Reshaping a minibinder for an Imperialibacter sorting domain

The target is a secretion system C-terminal sorting domain-containing protein from an unclassified Imperialibacter, possibly just one domain of it.

Target sequence: MAPAVTGVGDNLADKVQVYPNPAQSYIEVMLPDNITKASYRLTQISGQVVKYGDMQLNGGKTKITVEDIGPGVYLLDISGVRYTEVFRVIKN

The starting binder, a helical protein of 89 residues: QNFYERYGSEELFRRMVRLQEEYYRELNEEISGEEARRMAIALTRRLMEAFFELSREERLRALRRNYRDAERNGERALMELIRRRFALL

This is the structural model for those sequences.
Amino acid sequence: MAPAVTGVGDNLADKVQVYPNPAQSYIEVMLPDNITKASYRLTQISGQVVKYGDMQLNGGKTKITVEDIGPGVYLLDISGVRYTEVFRVIKN
Amino acid sequence: QNFYERYGSEELFRRMVRLQEEYYRELNEEISGEEARRMAIALTRRLMEAFFELSREERLRALRRNYRDAERNGERALMELIRRRFALL
């Protein structure tokens, strides 16, 4: 279980889902309906940003491809104007 | 354990914050300087916490891999930051 990801059904903050973790080819992000604008960054444990972009939400979900980044521990920073959540993701 | 006992120095932390601040500004032209700094501080704390949660072997492997990536990309400032983190293991 990713420590930064809150599970569905715990409370309002738990509606953000990030899976699978560990990831191999992609990370799927599921956001609450009230979030209409968001972006993401994937940052290596060293601090280097390796991937970023705007969230293209389809039914509150989007996929971030990660086949092109190396294995390791990353932080997934999901942010908007007044919203920021950070998730720990392991890429195999 | 307090943050600096784990990460070695306030100077190292501040240098990592500056790196993240630069990334926030590069990736969001509309972000204010104040907000970029605030987010950079928060992310840097999370990076160091995530690093601390790894075993020593995992930390070494992560830093070695990331150093090779930084070297390949010509990121000299990042290479120096990684070297300083090796010294704290």
């Amino acid at each position: 279980m990713a420590p930064a990801v809150t599970g569905v059904g715990d409370n309002l903050a738990d509606k953000v889902q990030v899976y699978p973790n560990p990831a191999q080819s992609y990370i799927e992000v599921m956001l609450p309906d009230n979030i209409t604008k968001a972006s993401y960054r994937l940052t290596q444990i060293s601090g280097q940003v390796v991937k970023y972009g705007d969230m293209q939400l389809n039914g509150g979900k989007t996929k971030i491809t990660v086949e092109d980044i190396g294995p390791g521990v990353y932080l997934l920073d999901i942010s908007g104007v007044r919203y920021t959540e950070v998730f720990r993701v392991i890429k195999n | 354990q307090n943050f600096y006992e784990r990460y070695g120095s306030e100077e190292l932390f501040r240098r990592m914050v500056r790196l993240q601040e630069e990334y926030y500004r590069e990736l969001n032209e509309e972000i204010s300087g104040e907000e970029a700094r605030r987010m950079a501080i928060a992310l840097t704390r999370r990076l160091m916490e995530a690093f601390f949660e790894l075993s020593r072997e995992e930390r070494l492997r992560a830093l070695r891999r990331n150093y090779r990536d930084a070297e390949r990309n010509g990121e000299r400032a990042l290479m120096e930051l990684i070297r300083r983190r090796f010294a704290l293991l």

The target's site spans strand residues, including Arg41, Tyr52, Leu75, Asp77 and Val86, and a loop from Ile45 to Val49. All structures and outcomes here come from a prediction model, with no binding measured.

Each step makes two substitutions in the baseline, the best design so far. Substituted residues are always the binder's, and the residues they touch are the target's.

Problem 1. Leu19 rests on Gly47, and Glu75 grazes Gln48. What happens with arginine in place of Leu19 and tyrosine in place of Glu75?

Solution. The variant scores far below the baseline, with no reliable binding pose. Arginine may be poorly suited to lying against bare glycine backbone.

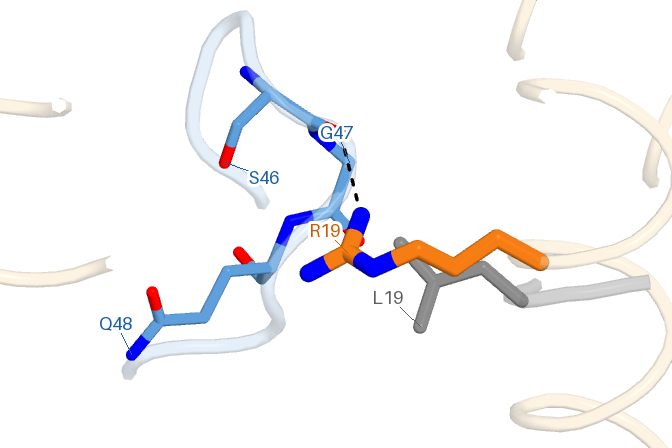
Arginine (orange) in place of Leu19 (gray), near target Ser46, Gly47 and Gln48 (blue). Throughout, dashed lines are the polar contacts of just the one model drawn; some don't hold up in repeat predictions, and the text doesn't count them.

Problem 2. Arg46 lies against Val86 and hydrogen-bonds to its backbone, while Ala70 brushes Gln48. How do lysine in place of Arg46 and glycine in place of Ala70 fare?

Solution. Predicted affinity is lower, and the pose is uncertain. Lysine offers fewer hydrogen-bond donors, and glycine tends to loosen helices, so either could be responsible.

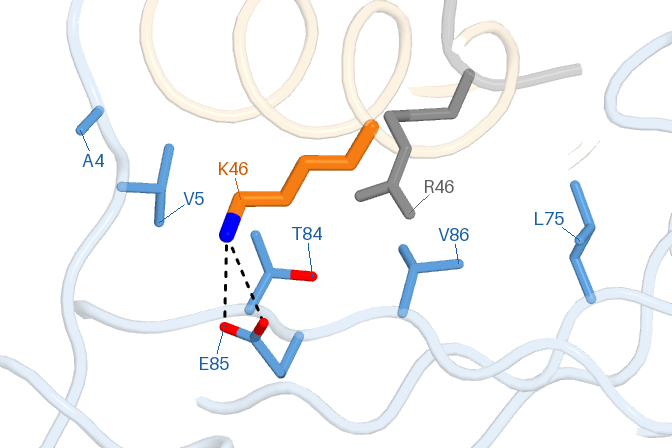
Lysine in place of Arg46, near target Thr84, Glu85 and Val86.

Problem 3. Leu43 contacts Leu75 and Val86; Asn66 touches Gln44 and Ser46, bonding to the latter's backbone. What about isoleucine in place of Leu43 and methionine in place of Asn66?

Solution. This scores below the baseline, without a trustworthy pose. Methionine probably cannot replace asparagine's hydrogen bond.

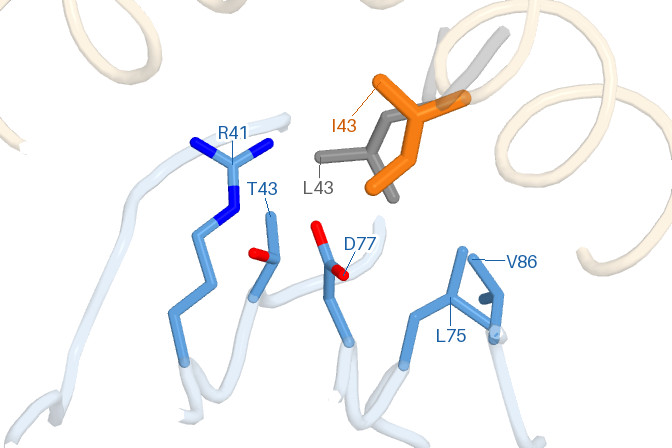
Isoleucine in place of Leu43, near target Leu75, Asp77 and Val86.

Problem 4. Met39 skims Ser79 and Thr84, and Ala70 skims Gln48. What follows from threonine in place of Met39 and valine in place of Ala70?

Solution. Predicted affinity is much lower, and no dependable pose emerges. Such light contacts explain little, though both newcomers branch near the backbone, which helices dislike.

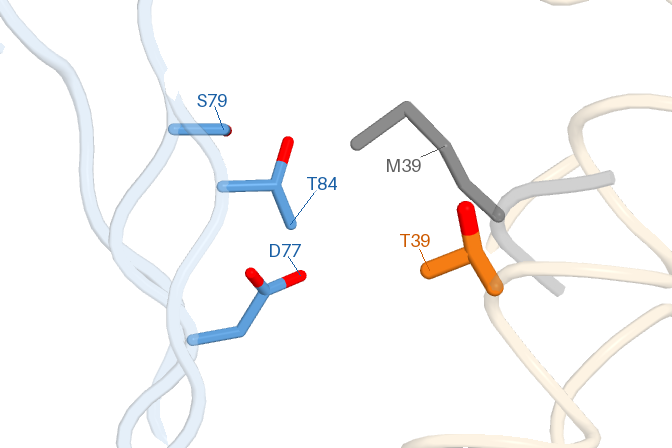
Threonine in place of Met39, near target Asp77, Ser79 and Thr84.

Problem 5. Leu43 sits on Leu75 and Val86, while Asn73 just reaches Gln48. How does arginine do in place of both Leu43 and Asn73?

Solution. It scores far below the baseline, with placement unresolved. Burying a charge against two hydrophobic residues is a likely cost.

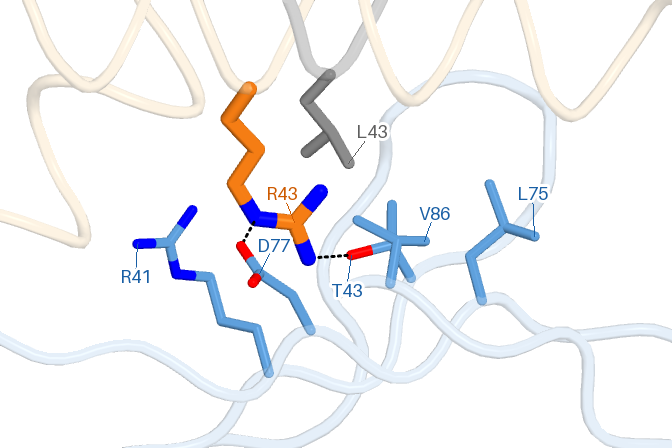
Arginine in place of Leu43, near target Arg41, Leu75 and Val86.

Problem 6. Glu53 forms a salt bridge with Arg88, and Ala62 grazes Ile45. What comes of tryptophan in place of Glu53 and leucine in place of Ala62?

Solution. The model finds no convincing pose, and predicted affinity is far lower. Tryptophan cannot form the salt bridge, and leucine may crowd the loop.

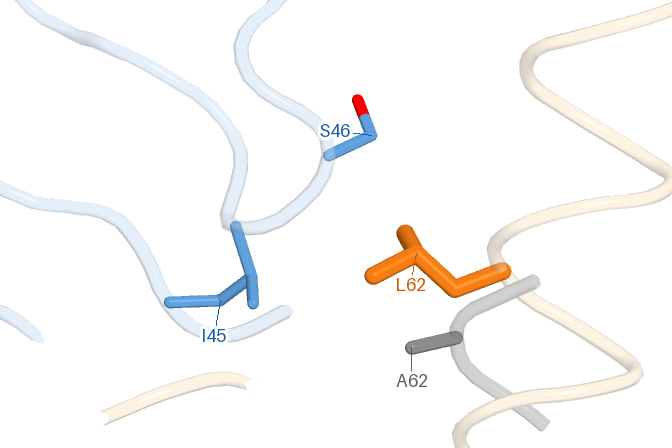
Leucine in place of Ala62, near target Ile45 and Ser46.

Problem 7. Tyr23 leans on Gln48 and Val49, and Leu43 on Leu75 and Val86. What about histidine in place of Tyr23 and isoleucine in place of Leu43?

Solution. The pair scores above the baseline and is carried forward. His23 keeps Val49, while Ile43 adds Asp77 to leucine's contacts. Isoleucine also appeared in step 3, so its effect seems to depend on the accompanying substitution.

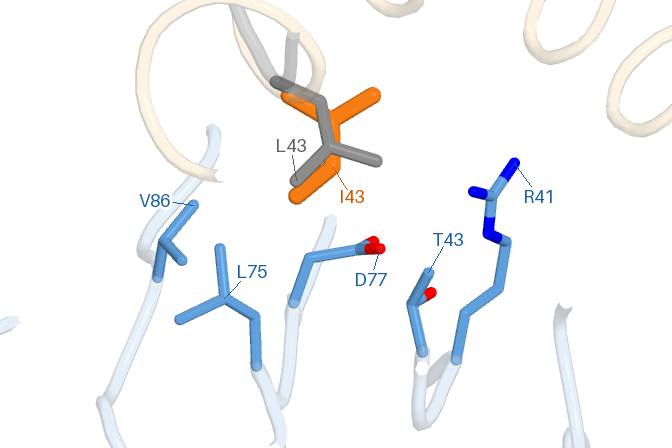
Isoleucine in place of Leu43, near target Leu75, Asp77 and Val86.

Problem 8. Gln20 hydrogen-bonds to Arg41 and the Gly47 backbone; Ile43 touches Leu75, Asp77 and Val86. How do methionine in place of Gln20 and phenylalanine in place of Ile43 fare?

Solution. Predicted affinity is much lower. Met20 rests on Gly47 without either bond, and Phe43 loses Val86, perhaps because its ring fits poorly.

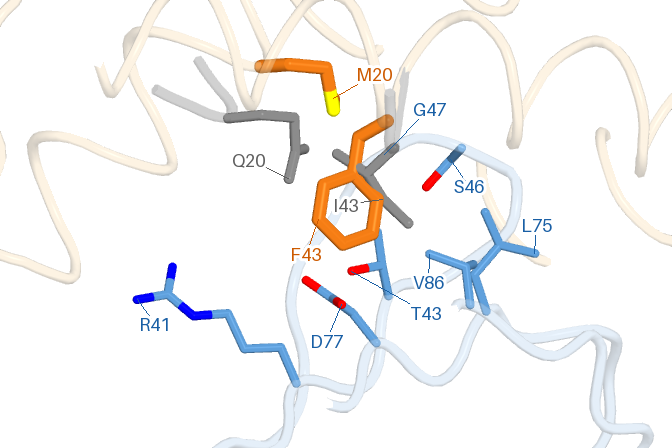
Methionine in place of Gln20 and phenylalanine in place of Ile43, near target Arg41, Gly47, Leu75 and Val86.

Problem 9. Arg65 now only brushes Pro71, and Leu78 covers Ser46 and Gln48. What happens with tyrosine in place of Arg65 and glutamate in place of Leu78?

Solution. The design scores well below the baseline. Tyr65 bonds to the Gly70 backbone, and Glu78 to Ser46 and the Gln48 backbone. The binder's Asn66, however, trades its Ser46 backbone bond for one to Gln44, which may outweigh the gains.

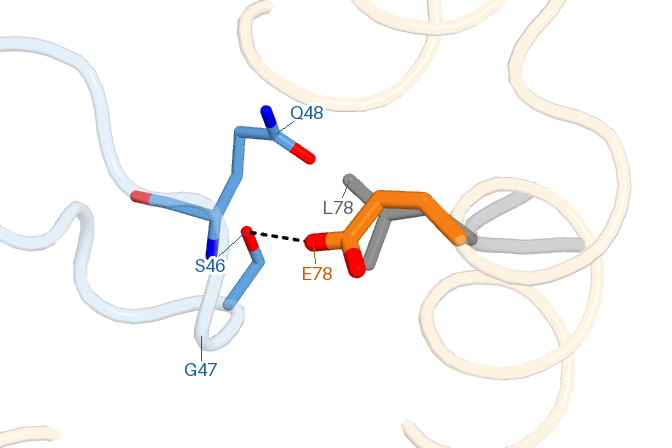
Glutamate in place of Leu78, near target Ser46, Gly47 and Gln48.

Problem 10. Asn66 touches Gln44 and bonds to Ser46's backbone and side chain; Leu78 covers Ser46 and Gln48. What about glutamate in place of Asn66 and serine in place of Leu78?

Solution. Predicted affinity is higher, making this the baseline. Glu66 keeps those bonds and adds one to the Ile45 backbone, while Ser78 touches only Gln48. Longer reach at 66 or less bulk at 78 could be helping.

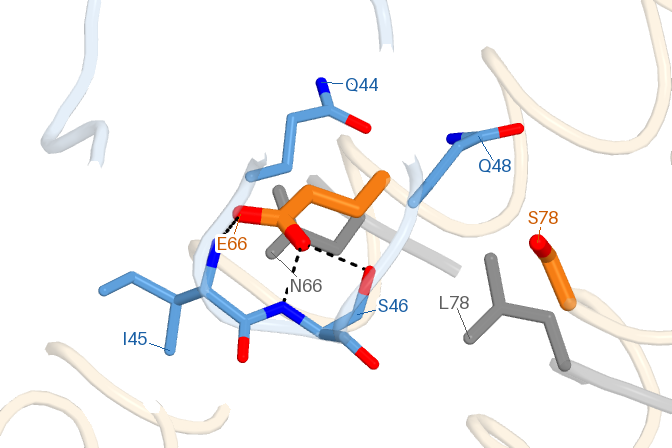
Glutamate in place of Asn66 and serine in place of Leu78, near target Gln44, Ile45, Ser46 and Gln48.

Problem 11. Leu27 lies against Arg41 and Tyr52, and Glu53 pairs with Arg88. What follows from phenylalanine in place of Leu27 and alanine in place of Glu53?

Solution. This scores below the baseline. Phe27 keeps Tyr52 but exchanges Arg41 for Ser39, and Ala53 makes no lasting contact. Either loss could account for the drop.

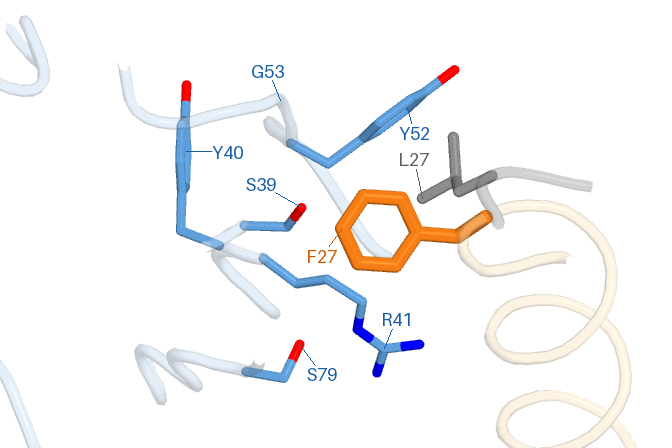
Phenylalanine in place of Leu27, near target Ser39, Arg41 and Tyr52.

Problem 12. Gln20 bonds to Arg41 and Gly47, and Glu66 to Ile45 and Ser46. How do leucine in place of Gln20 and tyrosine in place of Glu66 fare?

Solution. Predicted affinity is far lower, with no credible pose. Leucine cannot make glutamine's bonds, and tyrosine is probably too bulky for the loop.

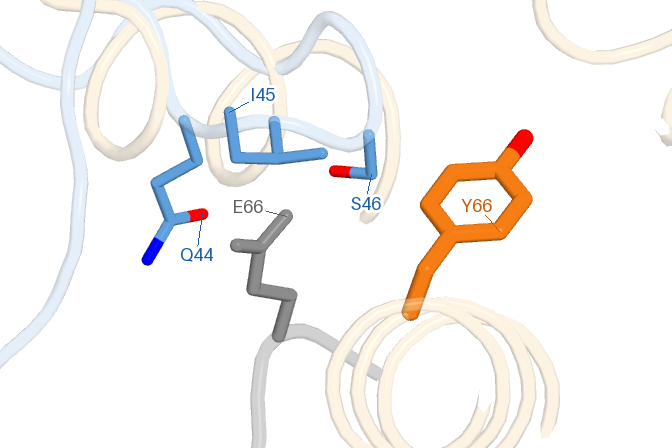
Tyrosine in place of Glu66, overlaid on the earlier pose near target Gln44, Ile45 and Ser46.

Problem 13. Glu66 spans Gln44, Ile45 and Ser46, while Ala70 grazes Gln48. What comes of aspartate in place of Glu66 and methionine in place of Ala70?

Solution. The result scores far below the baseline. Asp66 bonds to Gln44 and Ser46 but loses Ile45, and Met70 settles against Gln48. These contacts hardly explain so large a fall, though every variant that replaces Ala70 has lost ground.

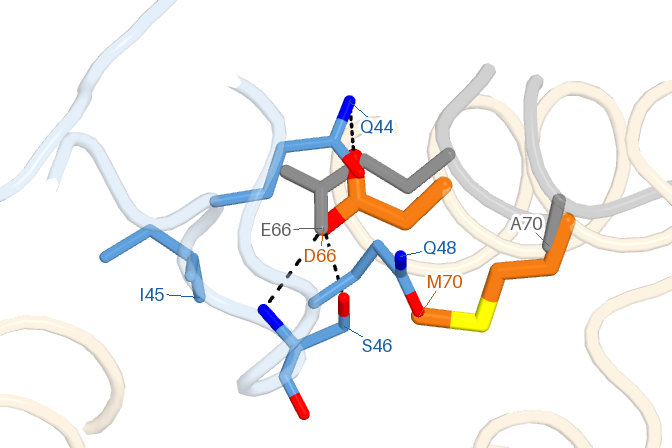
Aspartate in place of Glu66 and methionine in place of Ala70, near target Gln44, Ile45, Ser46 and Gln48.

Problem 14. Glu66 bonds to Ile45 and Ser46, and Glu75 brushes Gln48. What about asparagine in place of Glu66 and tyrosine in place of Glu75?

Solution. Predicted affinity is higher, and both are kept. The restored Asn66 holds Ser46 without Ile45, so that extra bond seems dispensable. Tyr75 lies against Gln48, and the binder's Ser78 gains a bond to the same residue, plausibly securing the loop. In hindsight, arginine is the likelier culprit in step 1.

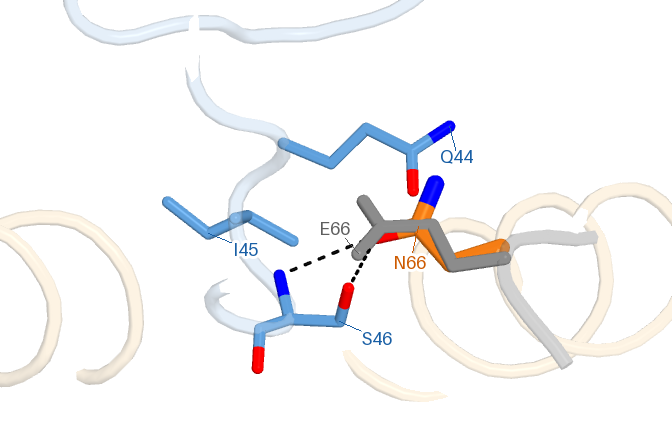
Asparagine in place of Glu66, near target Gln44, Ile45 and Ser46.

Problem 15. His23 now bonds to Arg41 and touches Val49 and Tyr52; Ile43 contacts Leu75, Asp77 and Val86. What happens with phenylalanine in place of His23 and glutamate in place of Ile43?

Solution. The variant scores far below the baseline, its pose in doubt. Phenylalanine lacks histidine's bonding nitrogens, and glutamate would likely bury a negative charge beside the target's Asp77.

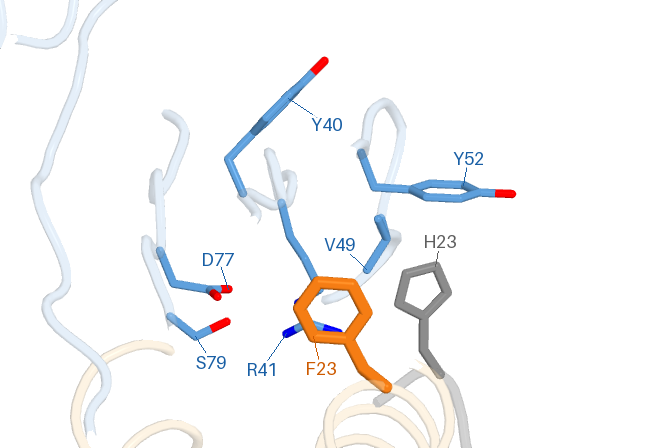
Phenylalanine in place of His23, overlaid on the earlier pose near target Arg41, Val49 and Tyr52.

Problem 16. Phe51 rests on Ile45, and Asn66 bonds to Ser46. How do histidine in place of Phe51 and leucine in place of Asn66 fare?

Solution. Predicted affinity is much lower. His51 still touches Ile45, but is more polar. Leu66 contacts the loop without hydrogen bonds, and the binder's Arg85 loses its bond to the Ser46 backbone, suggesting a disrupted polar network.

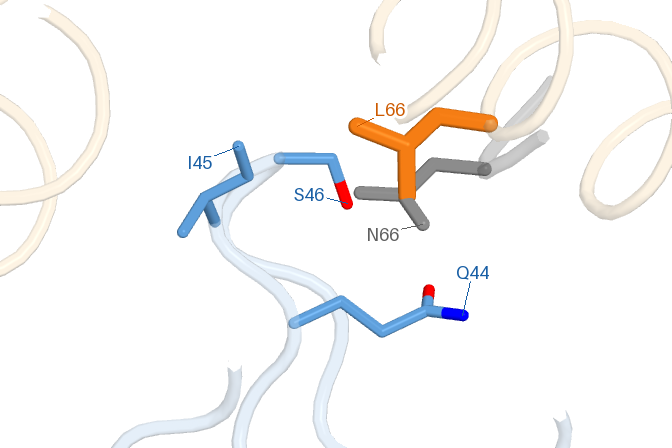
Leucine in place of Asn66, near target Gln44, Ile45 and Ser46.

The best design comes from step 14. It carries His23, Ile43, Tyr75 and Ser78, and scores far above the start, with a confidently predicted interface.

Final sequence: QNFYERYGSEELFRRMVRLQEEHYRELNEEISGEEARRMAIAITRRLMEAFFELSREERLRALRRNYRDAERNGYRASMELIRRRFALL

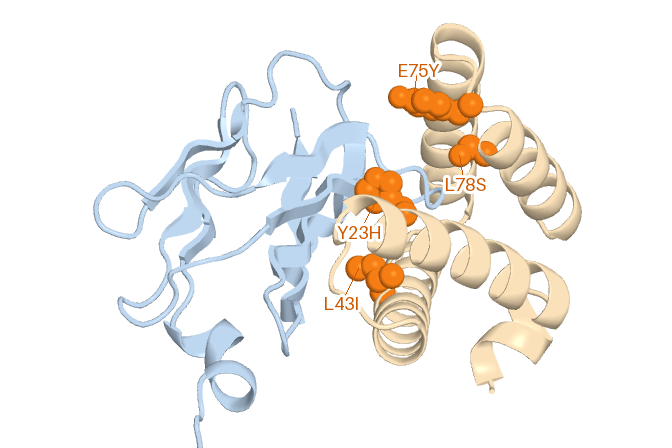
The final complex, with the target pale blue, the binder pale orange and side chains that differ from the start as orange spheres.

The predictions favor a hydrophobic center with polar partners around it, though paired substitutions leave individual credit uncertain. The binder's Ile43, Leu47 and Phe51 together cover the target's Ile45, Leu75 and Val86, and its Arg46 bonds to the Val86 backbone. The target's Arg41 takes hydrogen bonds from binder Gln20, His23 and Tyr24, with Leu27 alongside. The target's Ser46 suits asparagine or glutamate at binder position 66, supported by Arg85, and its Gln48 suits the binder's Tyr75 and Ser78.

On the binder, the predictions argue against charge or an aromatic ring at 43, hydrophobic side chains at 20 or 66, and replacing Ala70 or Glu53.